# Nanobody replacements against a DUF1214 domain-containing protein

The target is a DUF1214 domain-containing protein from Nitrobacteraceae, possibly a single domain of it.

Target sequence: MTKIVFLATAALAWAGPALANAFDDCVLNKMAGVTSDAAAKAIKEACLRKNSVVIDEGDLRGLRIVGGGYGRYGISNTAGFTAEVKNDTGYIVTEITFGIVIADGQPEYFRVDNFLYQEPGVIYTGLPPDPTVSMRIDPGRSHKFQFSVDRPEIDKKKKWNWFIAGAKGIVTR

Starting nanobody (VHH), numbered sequentially along the chain: DVQLQASGGGSVQAGGSLRLSCVASQNTHSIYGMGWYRQVPGSQRERVALIARGIILYAGSVEGRFTISRDNAKNSIYLQMNNLKPEDSAVYYCRADGLGDYWGQGTQVTVSS

The predicted pose of the binder on its target:
């Protein structure tokens, strides 16, 4: 089997949820008899939140920043970070806490649980098939996303560093 | 709450070495990073070293002379201070940050010329 077959893994992301995990189990248990789109969405979001646990330090080694930096993004020219994160853990990652250090300052921590990415010049419309797609990073995937942080010191070219301080997720079996 | 116990301070001659230790009372779930800060009377505390996941940072004045390390099994960090100079004399504080912001009691380091 060639590496290209596994790198063309958009189908693998869709096939992967067939594995037993607490999120899928929660959704299957709670969705019986539900007829409202709003209720279905709320159940999925609740299942994701309720089944996320803190990822232990040893398991976090597989969660890495592989790209990105500080800049401007989106139509509104929002100041913040674009992050690209590789998830080589056994978790569906649902929250990442970033530590940001500017110059010789103390770390600041930012909890990110929305993994949305705005491609420059593109307006995204319509609903995704699964409303939780922007709320998680599946095992084996790289994911690019943005979060808003306005730090003029970085605009003035002060040195800065970042790291993944912690994360939450749902264990896959 | 996290409690931090720092130790290892003392007096040495210039060029000497000391090793500071800091033990946290809780596991790493509530702590994202740990570090050493120092303060000379009349000045603000300055960061000497920081250790967190995937990153180690030093103040420029100590880089190459000081080494921070972490033992996750013991919830501890250490600061190996080599080639000490009189300007390194200060009270050294251990800090942990994460779900809260915690400081240890200081330990005095005195370097004689």
């Amino acid at each position: 089997m060639t590496k290209i077959v596994f790198l063309a893994t958009a189908a693998l992301a869709w096939a992967g949820p067939a594995l037993a995990n607490a999120f899928d189990d929660c959704v299957l248990n709670k969705m019986a008899g539900v007829t409202s789109d709003a209720a279905a969405k709320a159940i999925k979001e609740a299942c994701l939140r309720k089944n996320s646990v803190v990822i232990d330090e040893g398991d976090l080694r597989g969660l890495r920043i592989v790209g990105g930096g500080y800049g401007r993004y989106g139509i509104s020219n929002t100041a913040g970070f674009t992050a690209e994160v590789k998830n080589d853990t056994g978790y569906i990652v649902t929250e990442i806490t970033f530590g940001i250090v500017i110059a010789d300052g103390q770390p600041e921590y930012f909890r990110v649980d929305n993994f949305l990415y705005q491609e420059p010049g593109v307006i995204y419309t319509g609903l995704p098939p699964d409303p939780t797609v922007s709320m998680r990073i599946d095992p084996g995937r790289s994911h690019k996303f943005q979060f808003s942080v306005d730090r003029p010191e970085i605009d003035k070219k002060k040195k800065w560093n970042w790291f993944i301080a912690g994360a939450k997720g749902i264990v896959t079996r | 709450d996290v409690q931090l116990q720092a130790s290892g301070g003392g007096s040495v001659q210039a060029g000497g070495s000391l090793r500071l230790s800091c033990v946290a009372s809780q596991n790493t779930h509530s702590i994202y990073g740990m570090g050493w800060y120092r303060q000379v009377p009349g000045s603000q505390r300055e960061r000497v070293a920081l250790i967190a996941r995937g990153i180690i940072l030093y103040a420029g004045s100590v880089e190459g002379r000081f080494t921070i390390s972490r033992d996750n099994a013991k919830n501890s960090i250490y600061l190996q201070m080599n080639n000490l100079k009189p300007e390194d004399s200060a009270v050294y504080y251990c800090r942990a940050d994460g779900l809260g912001d915690y400081w240890g009691q200081g330990t005095q380091v005195t370097v004689s010329s």

All structures and binding outcomes here come from computed models of the complex, not from measurements.

## Trial 1: R53D/I55Y

In the binder's CDR2, R53 forms a salt bridge with target E57, touches L60 and hydrogen-bonds to the backbone of E57 and I164. Binder I55 rests against target N161 and F163. Carrying R53D/I55Y, the binder is predicted to attach much less firmly.

The model finds no reliable placement for it. An aspartate facing E57 plausibly turns attraction into repulsion, though the bulkier tyrosine may contribute. The starting design remains the parent sequence.

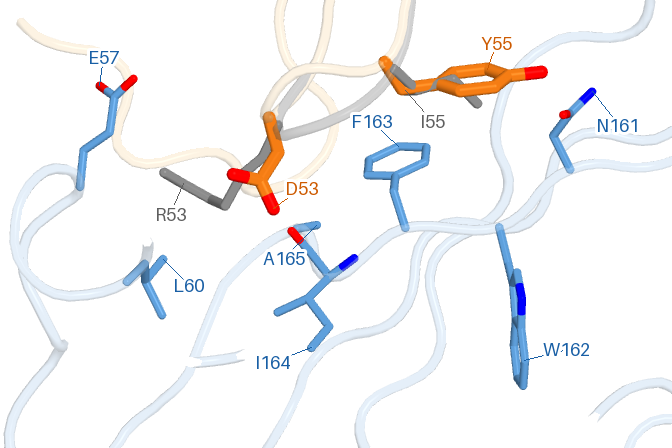
R53D/I55Y laid onto the parent pose near target E57, N161 and F163, with old side chains gray, new ones orange and target residues blue. Each close-up shows one of several predicted models, with close polar atoms joined by dashes; the text follows the consensus of the predictions, so the two can differ.

## Trial 2: Y32W/I55L

Y32, in CDR1, lies against target T97, Y109 and A165, while binder I55 meets target N161 and F163. Once Y32W/I55L is made, the binder is expected to grip more tightly than the parent sequence does.

Both new residues keep the same partners. In addition, the backbone of binder G33 hydrogen-bonds to target Y109, and binder L50 reaches target V101. The larger indole may cover its patch more fully, but its effect cannot be separated from that of the leucine. Both replacements enter the parent sequence.

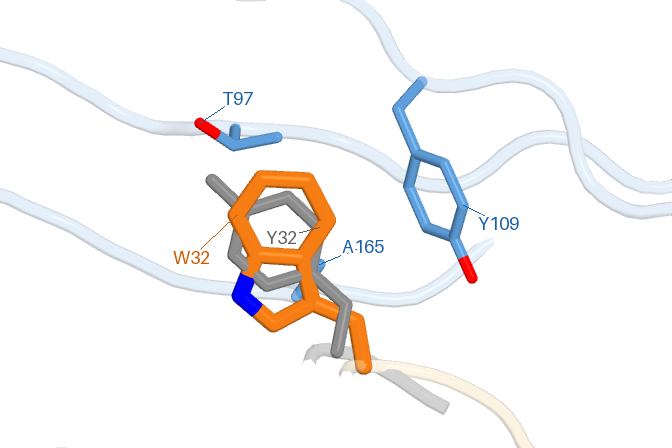
Y32W beside target T97, Y109 and A165.

## Trial 3: R53E/L55T/L57E/D97K

In CDR2, R53 pairs with target E57, L55 touches target N161 and F163, and L57 touches target V101 and N161. In CDR3, D97 contacts target P107 and hydrogen-bonds to Y109. With R53E/L55T/L57E/D97K in place, predicted binding is far weaker than for the parent sequence.

No convincing complex emerges. Reversing two charges while making two hydrophobic residues polar probably undermines several parts of the interface at once. The set is dropped.

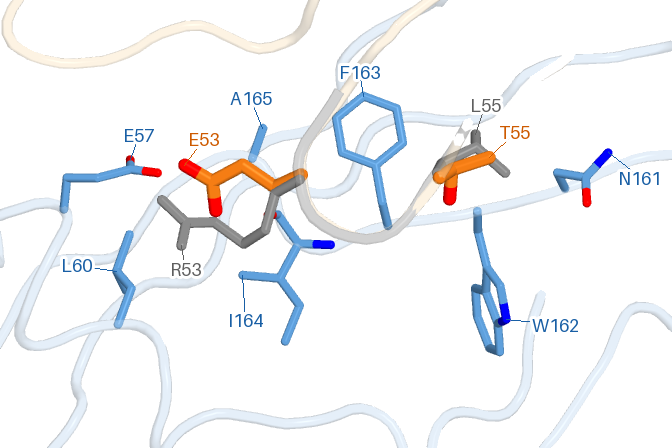
R53E and L55T overlaid on the parent pose near target E57, L60, N161 and F163.

## Trial 4: W32Y/G98S

Binder W32 covers target T97, Y109 and A165, and G98 in CDR3 only grazes target Y109. The sequence containing W32Y/G98S is modelled as binding much more loosely.

Y32 keeps the same partners, and S98 makes no lasting contact. Binder G33 loses its backbone hydrogen bond to target Y109, and binder D97 leaves target P107. The smaller ring may seat CDR1 less well, or serine may restrict a CDR3 conformation that glycine allows. The parent sequence stands.

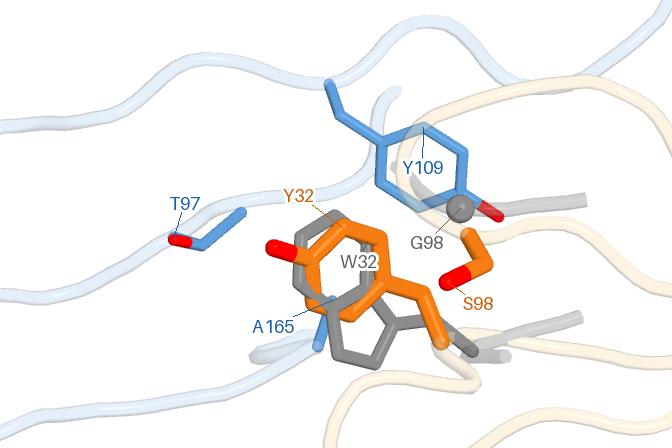
W32Y/G98S with target T97, Y109 and A165.

## Trial 5: W32L/R53S

Binder W32 sits on target T97, Y109 and A165, while binder R53 engages target E57, L60 and the I164 backbone. With W32L/R53S, predicted binding weakens.

L32 stays on the same patch, and S53 touches target E57 without the arginine's charge. Binder R70 takes up a salt bridge to E57, while binder L50 loses target V101. The substitute bridge may cushion the loss of two large side chains. Neither replacement is kept.

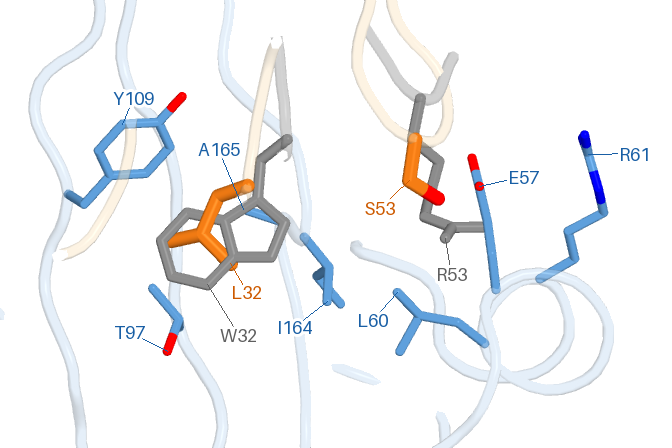
W32L/R53S among target E57, L60, T97, Y109 and A165.

## Trial 6: I31F/W32Y/L57D/G98S

On the binder, I31 has no stable contact, W32 covers the patch around target Y109, L57 meets target V101 and N161, and G98 brushes target Y109. Carrying I31F/W32Y/L57D/G98S, the binder is expected to attach far less firmly.

D57 gains a salt bridge to target K159, Y32 keeps its patch, and F31 and S98 find no steady partner. The hydrogen bonds from binder G33 to target Y109 and from binder R95 to target Q106 disappear, as does the contact of binder L50 with target V101. W32Y/G98S already fares badly in trial 4 and may suffice to explain the result. All four are discarded.

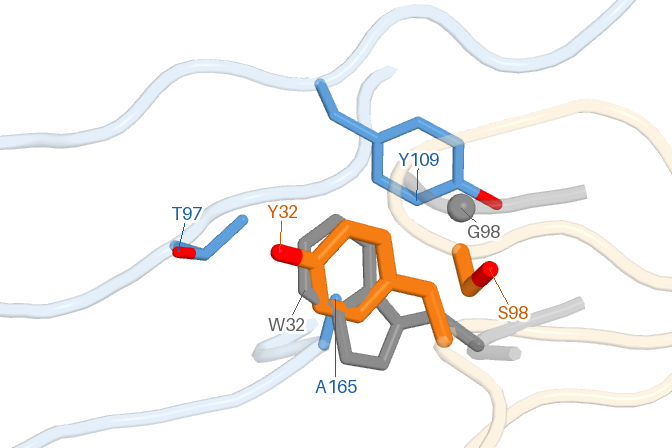
W32Y and G98S near target T97, Y109 and A165.

## Trial 7: R95D/D97H

In CDR3, R95 hydrogen-bonds to target Q106, and D97 lies against target P107 and Y109, hydrogen-bonding to the latter. Once R95D/D97H is made, the binder is predicted to grip much more loosely than the parent sequence does.

Its position on the target becomes uncertain. Aspartate lacks arginine's reach and donor groups, and histidine is a poor mimic of a carboxylate, so both hydrogen bonds are plausibly lost. The parent sequence is unchanged.

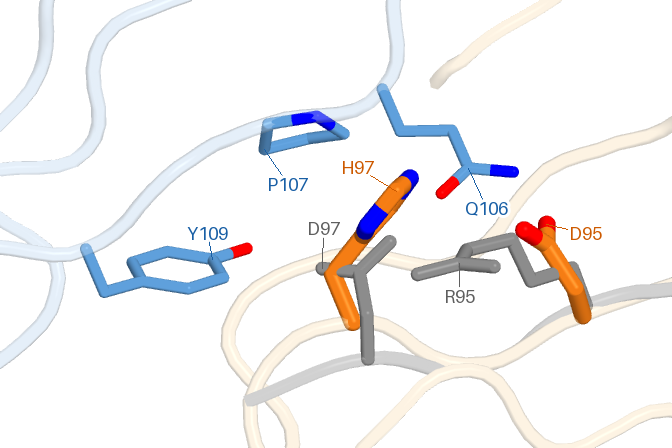
R95D/D97H placed on the parent pose beside target Q106, P107 and Y109.

## Trial 8: A52N/L55P/R95N/D97Q

Binder A52 and L55 both touch target F163, while binder R95 and D97 hydrogen-bond to target Q106 and Y109, respectively. With A52N/L55P/R95N/D97Q in place, computed binding is far weaker than for the parent sequence.

The pose is too uncertain to assign contacts. Proline may distort CDR2, and the new amides may lack the geometry of the groups they replace. Nothing is carried forward.

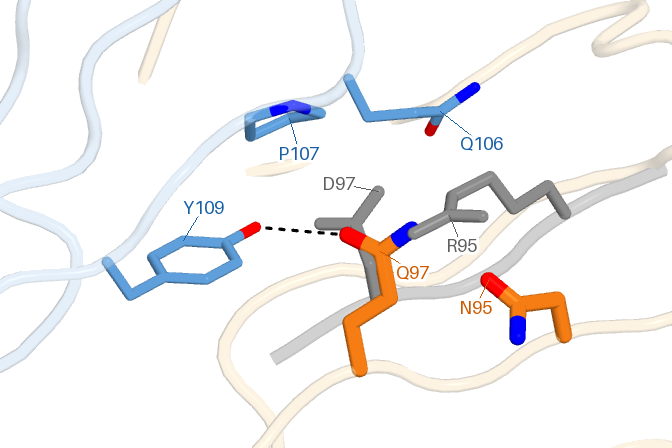
R95N and D97Q with target Q106, P107 and Y109.

## Trial 9: G33A/D101T

G33, in CDR1, hydrogen-bonds through its backbone to target Y109, whereas D101 in CDR3 has no regular partner on the target. The sequence containing G33A/D101T is predicted to bind more tightly.

A33 now touches target F163, and T101 remains unengaged. Binder L50 and D97 give up contact with target V101 and P107, respectively. The added methyl may fill a small space beside the aromatic ring, although removing a charge from CDR3 could also help indirectly. Both replacements join the parent sequence.

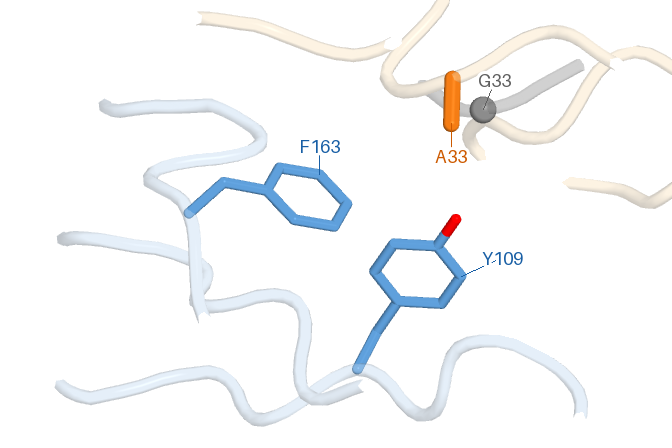
G33A beside target Y109 and F163.

## Trial 10: T28I/H29T/I31F/L57F

In CDR1, T28 has no lasting contact, H29 touches target D56 and I31 skims target E57. In CDR2, L57 rests on target V101. With T28I/H29T/I31F/L57F, modelled binding improves.

F57 spans target V101 and N161, T29 meets target E57, and I28 and F31 have no steady partners. Binder R53 now lies against target E57 and A165, and its hydrogen bond moves from the backbone of I164 to that of A165. Binder A33 loses target F163. The broader ring at 57 and the resettled arginine are plausible contributors, but no replacement is isolated. All four enter the parent sequence.

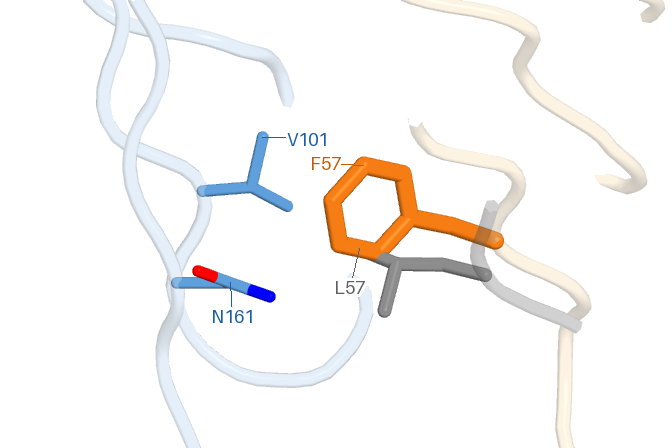
L57F against target V101 and N161.

## Trial 11: A52W/L55H/Y58K/D97W

Binder A52 and L55 lie against target F163, binder Y58 has marginal contact with target D104, and binder D97 hydrogen-bonds to target Y109. Carrying A52W/L55H/Y58K/D97W, the binder is predicted to attach much less firmly.

No dependable binding mode appears. Tryptophan probably crowds the space that alanine occupies, and at 97 it cannot stand in for a carboxylate as a hydrogen-bond acceptor. The set is rejected.

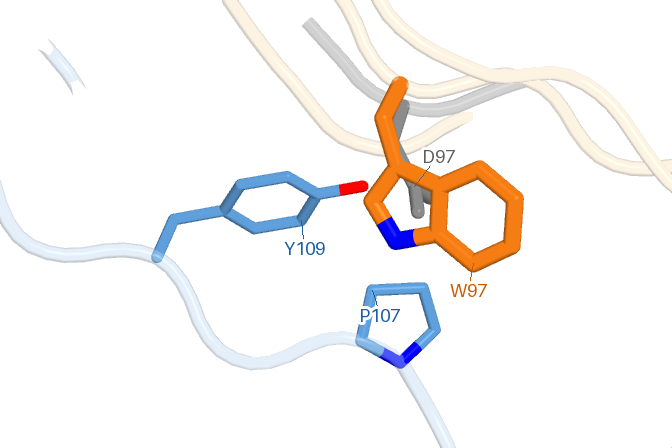
D97W laid onto the parent pose near target P107 and Y109.

## Trial 12: T29V/L50F/A52L/D97A

Binder T29, L50, A52 and D97 contact target E57, P107, F163 and Y109, respectively. Once T29V/L50F/A52L/D97A is made, the binder is expected to grip far more loosely than the parent sequence does.

The model cannot place it with confidence. Added bulk at 50 and 52 may hold the surfaces apart, while alanine at 97 has no side-chain hydrogen bond to offer. The parent sequence is retained.

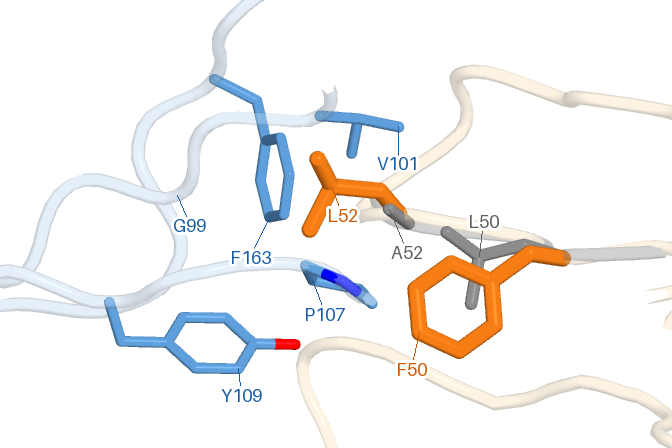
L50F and A52L overlaid on the parent pose near target V101, P107, Y109 and F163.

## Trial 13: L50G/L55I/F57Y/R95F

Binder L50 touches target P107, binder L55 and F57 cover target F163, V101 and N161, and binder R95 hydrogen-bonds to target Q106. With L50G/L55I/F57Y/R95F in place, predicted binding is much weaker than for the parent sequence.

No trustworthy pose results. Isoleucine at 55 is accommodated in the starting design, and F57Y is chemically mild, so suspicion falls mainly on the missing side chain at 50 and the missing donor at 95. None is kept.

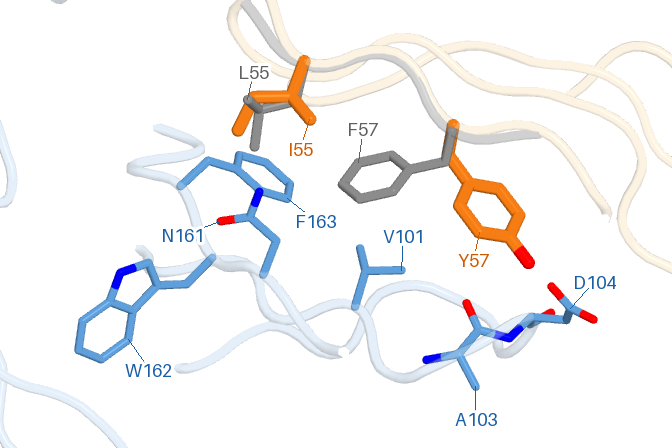
L55I and F57Y on the parent pose beside target V101, N161 and F163.

## Trial 14: L55V/D97F

Binder L55 leans on target F163, and binder D97 both touches and hydrogen-bonds to target Y109. The sequence containing L55V/D97F is computed to bind far more loosely.

The complex is poorly defined. Valine may fall short of F163, and phenylalanine puts a large nonpolar ring where a small polar group met Y109. The parent sequence stays.

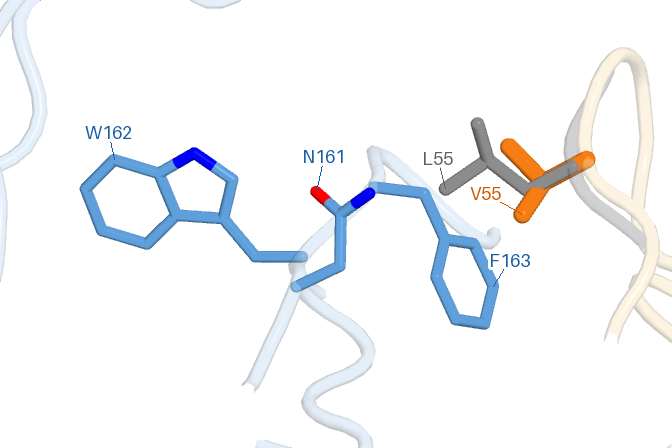
L55V superimposed on the parent pose near target N161, W162 and F163.

## Trial 15: L50N/D97G

L50, in CDR2, contacts target P107, while binder D97 holds the nearby target Y109. With L50N/D97G, predicted binding weakens sharply.

The binder finds no assured position. Asparagine is probably a poorer partner for the nonpolar proline ring, and glycine removes the carboxylate while possibly loosening CDR3. Both replacements are dropped.

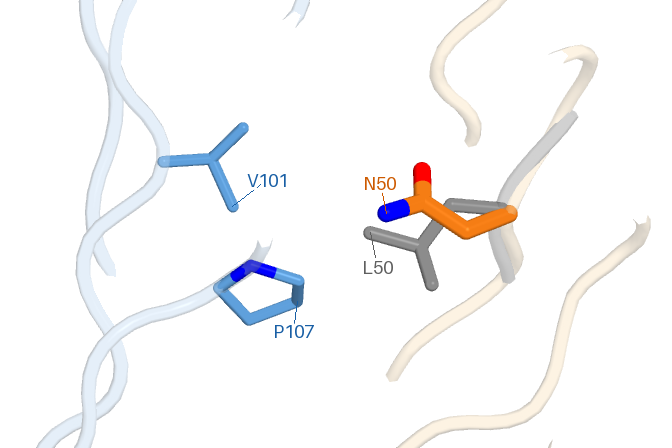
L50N laid onto the parent pose beside target V101 and P107.

## Trial 16: G54S/G100S

Neither G54 in CDR2 nor G100 in CDR3 touches the target consistently. Carrying G54S/G100S, the binder is predicted to attach with about equal firmness.

The serines also make no steady contact. These loop positions appear to have room for a small polar side chain without profiting from it, and the parent sequence is kept.

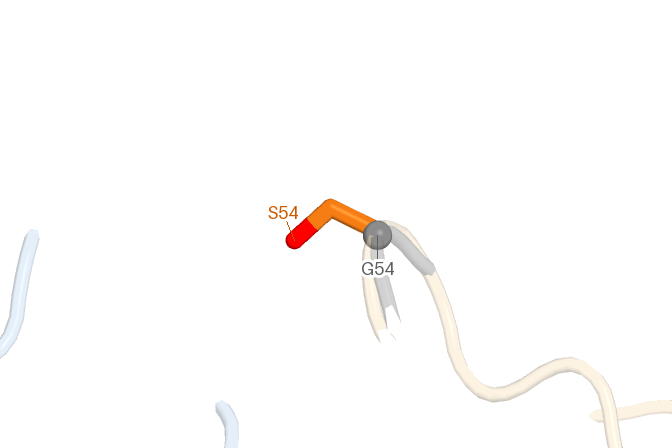
G54S, with no target residue close enough to be drawn.

## Trial 17: S30T/G100S

S30 in CDR1, like binder G100, lacks a persistent partner on the target. Once S30T/G100S is made, the binder is expected to grip about as tightly as the parent sequence does.

T30 and S100 remain unengaged, which probably explains why these small changes matter so little. They are not carried forward.

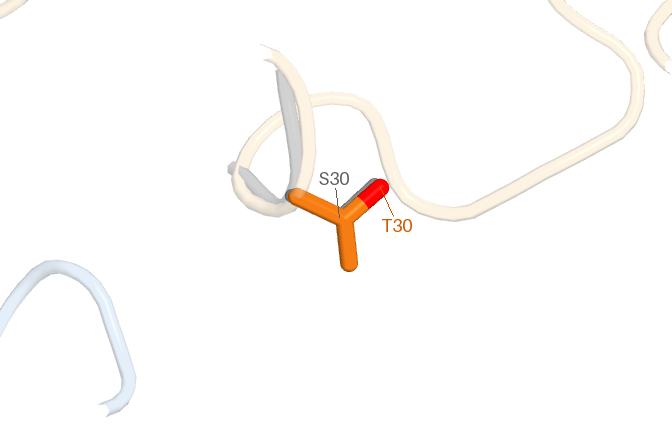
S30T, with no target residue near enough to show.

## Trial 18: L50Y/R53K

Binder L50 rests on target P107. Binder R53 forms a salt bridge with target E57, lies along L60, F163 and A165, and hydrogen-bonds to the A165 backbone. With L50Y/R53K in place, modelled binding is far weaker than for the parent sequence.

No reliable arrangement is found, even though the positive charge is preserved. Lysine may fail to reproduce arginine's flat, multi-donor end group, or tyrosine may crowd P107. The pair is discarded.

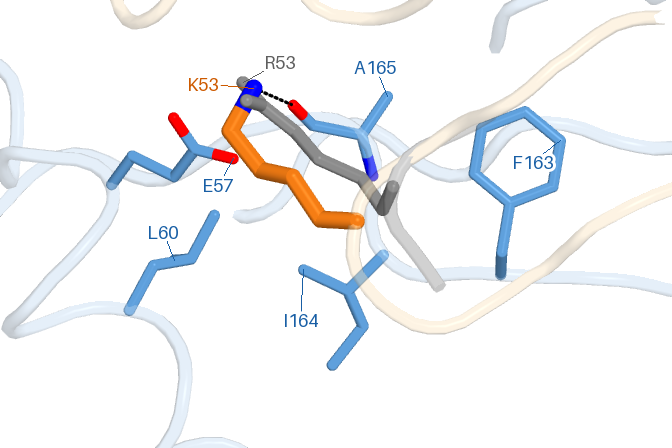
R53K on the parent pose among target E57, L60, F163, I164 and A165.

## The final design and what the target favors

The best design carries T28I/H29T/I31F/Y32W/G33A/I55L/L57F/D101T, from trials 2, 9 and 10. It is predicted to bind far better than the starting nanobody, with a confidently modelled interface.

Final sequence: DVQLQASGGGSVQAGGSLRLSCVASQNITSFWAMGWYRQVPGSQRERVALIARGLIFYAGSVEGRFTISRDNAKNSIYLQMNNLKPEDSAVYYCRADGLGTYWGQGTQVTVSS

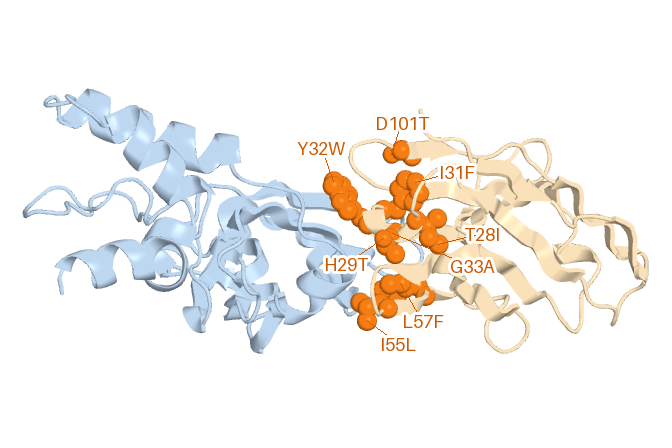
The whole final complex, with the target pale blue, the binder pale orange and side chains that differ from the start as orange spheres.

The predictions favor a binder that covers the target's strands with nonpolar side chains of well-matched size. Binder W32 lies over target T97, Y109 and A165, a small A52 and an aliphatic L55 meet target F163, and an aromatic F57 spans target V101 and N161. Binder L50 extends this packing to target loop residue P107. Alanine at binder position 33 belongs to a favorable pair, although its contact with target F163 does not persist.

Around this surface, the models favor specific polar partners. Arginine at binder position 53 links the target's helical E57 to the A165 backbone, and framework R70 also pairs with E57. In CDR3, R95 and D97 hydrogen-bond to target Q106 and Y109. Framework R47 bonds to the backbone of target A103 and G105, and framework Y37 touches target Q106, though no trial varies these framework residues.

The predictions disfavor variants with an acid at binder position 53, more bulk at 52, the pair W32Y/G98S, or any of the tested departures from L50, R95 and D97. Each of these occurs alongside other replacements, so the share of any single position remains an inference. Small polar replacements at binder positions 30, 54 and 100 appear tolerated but bring no predicted gain.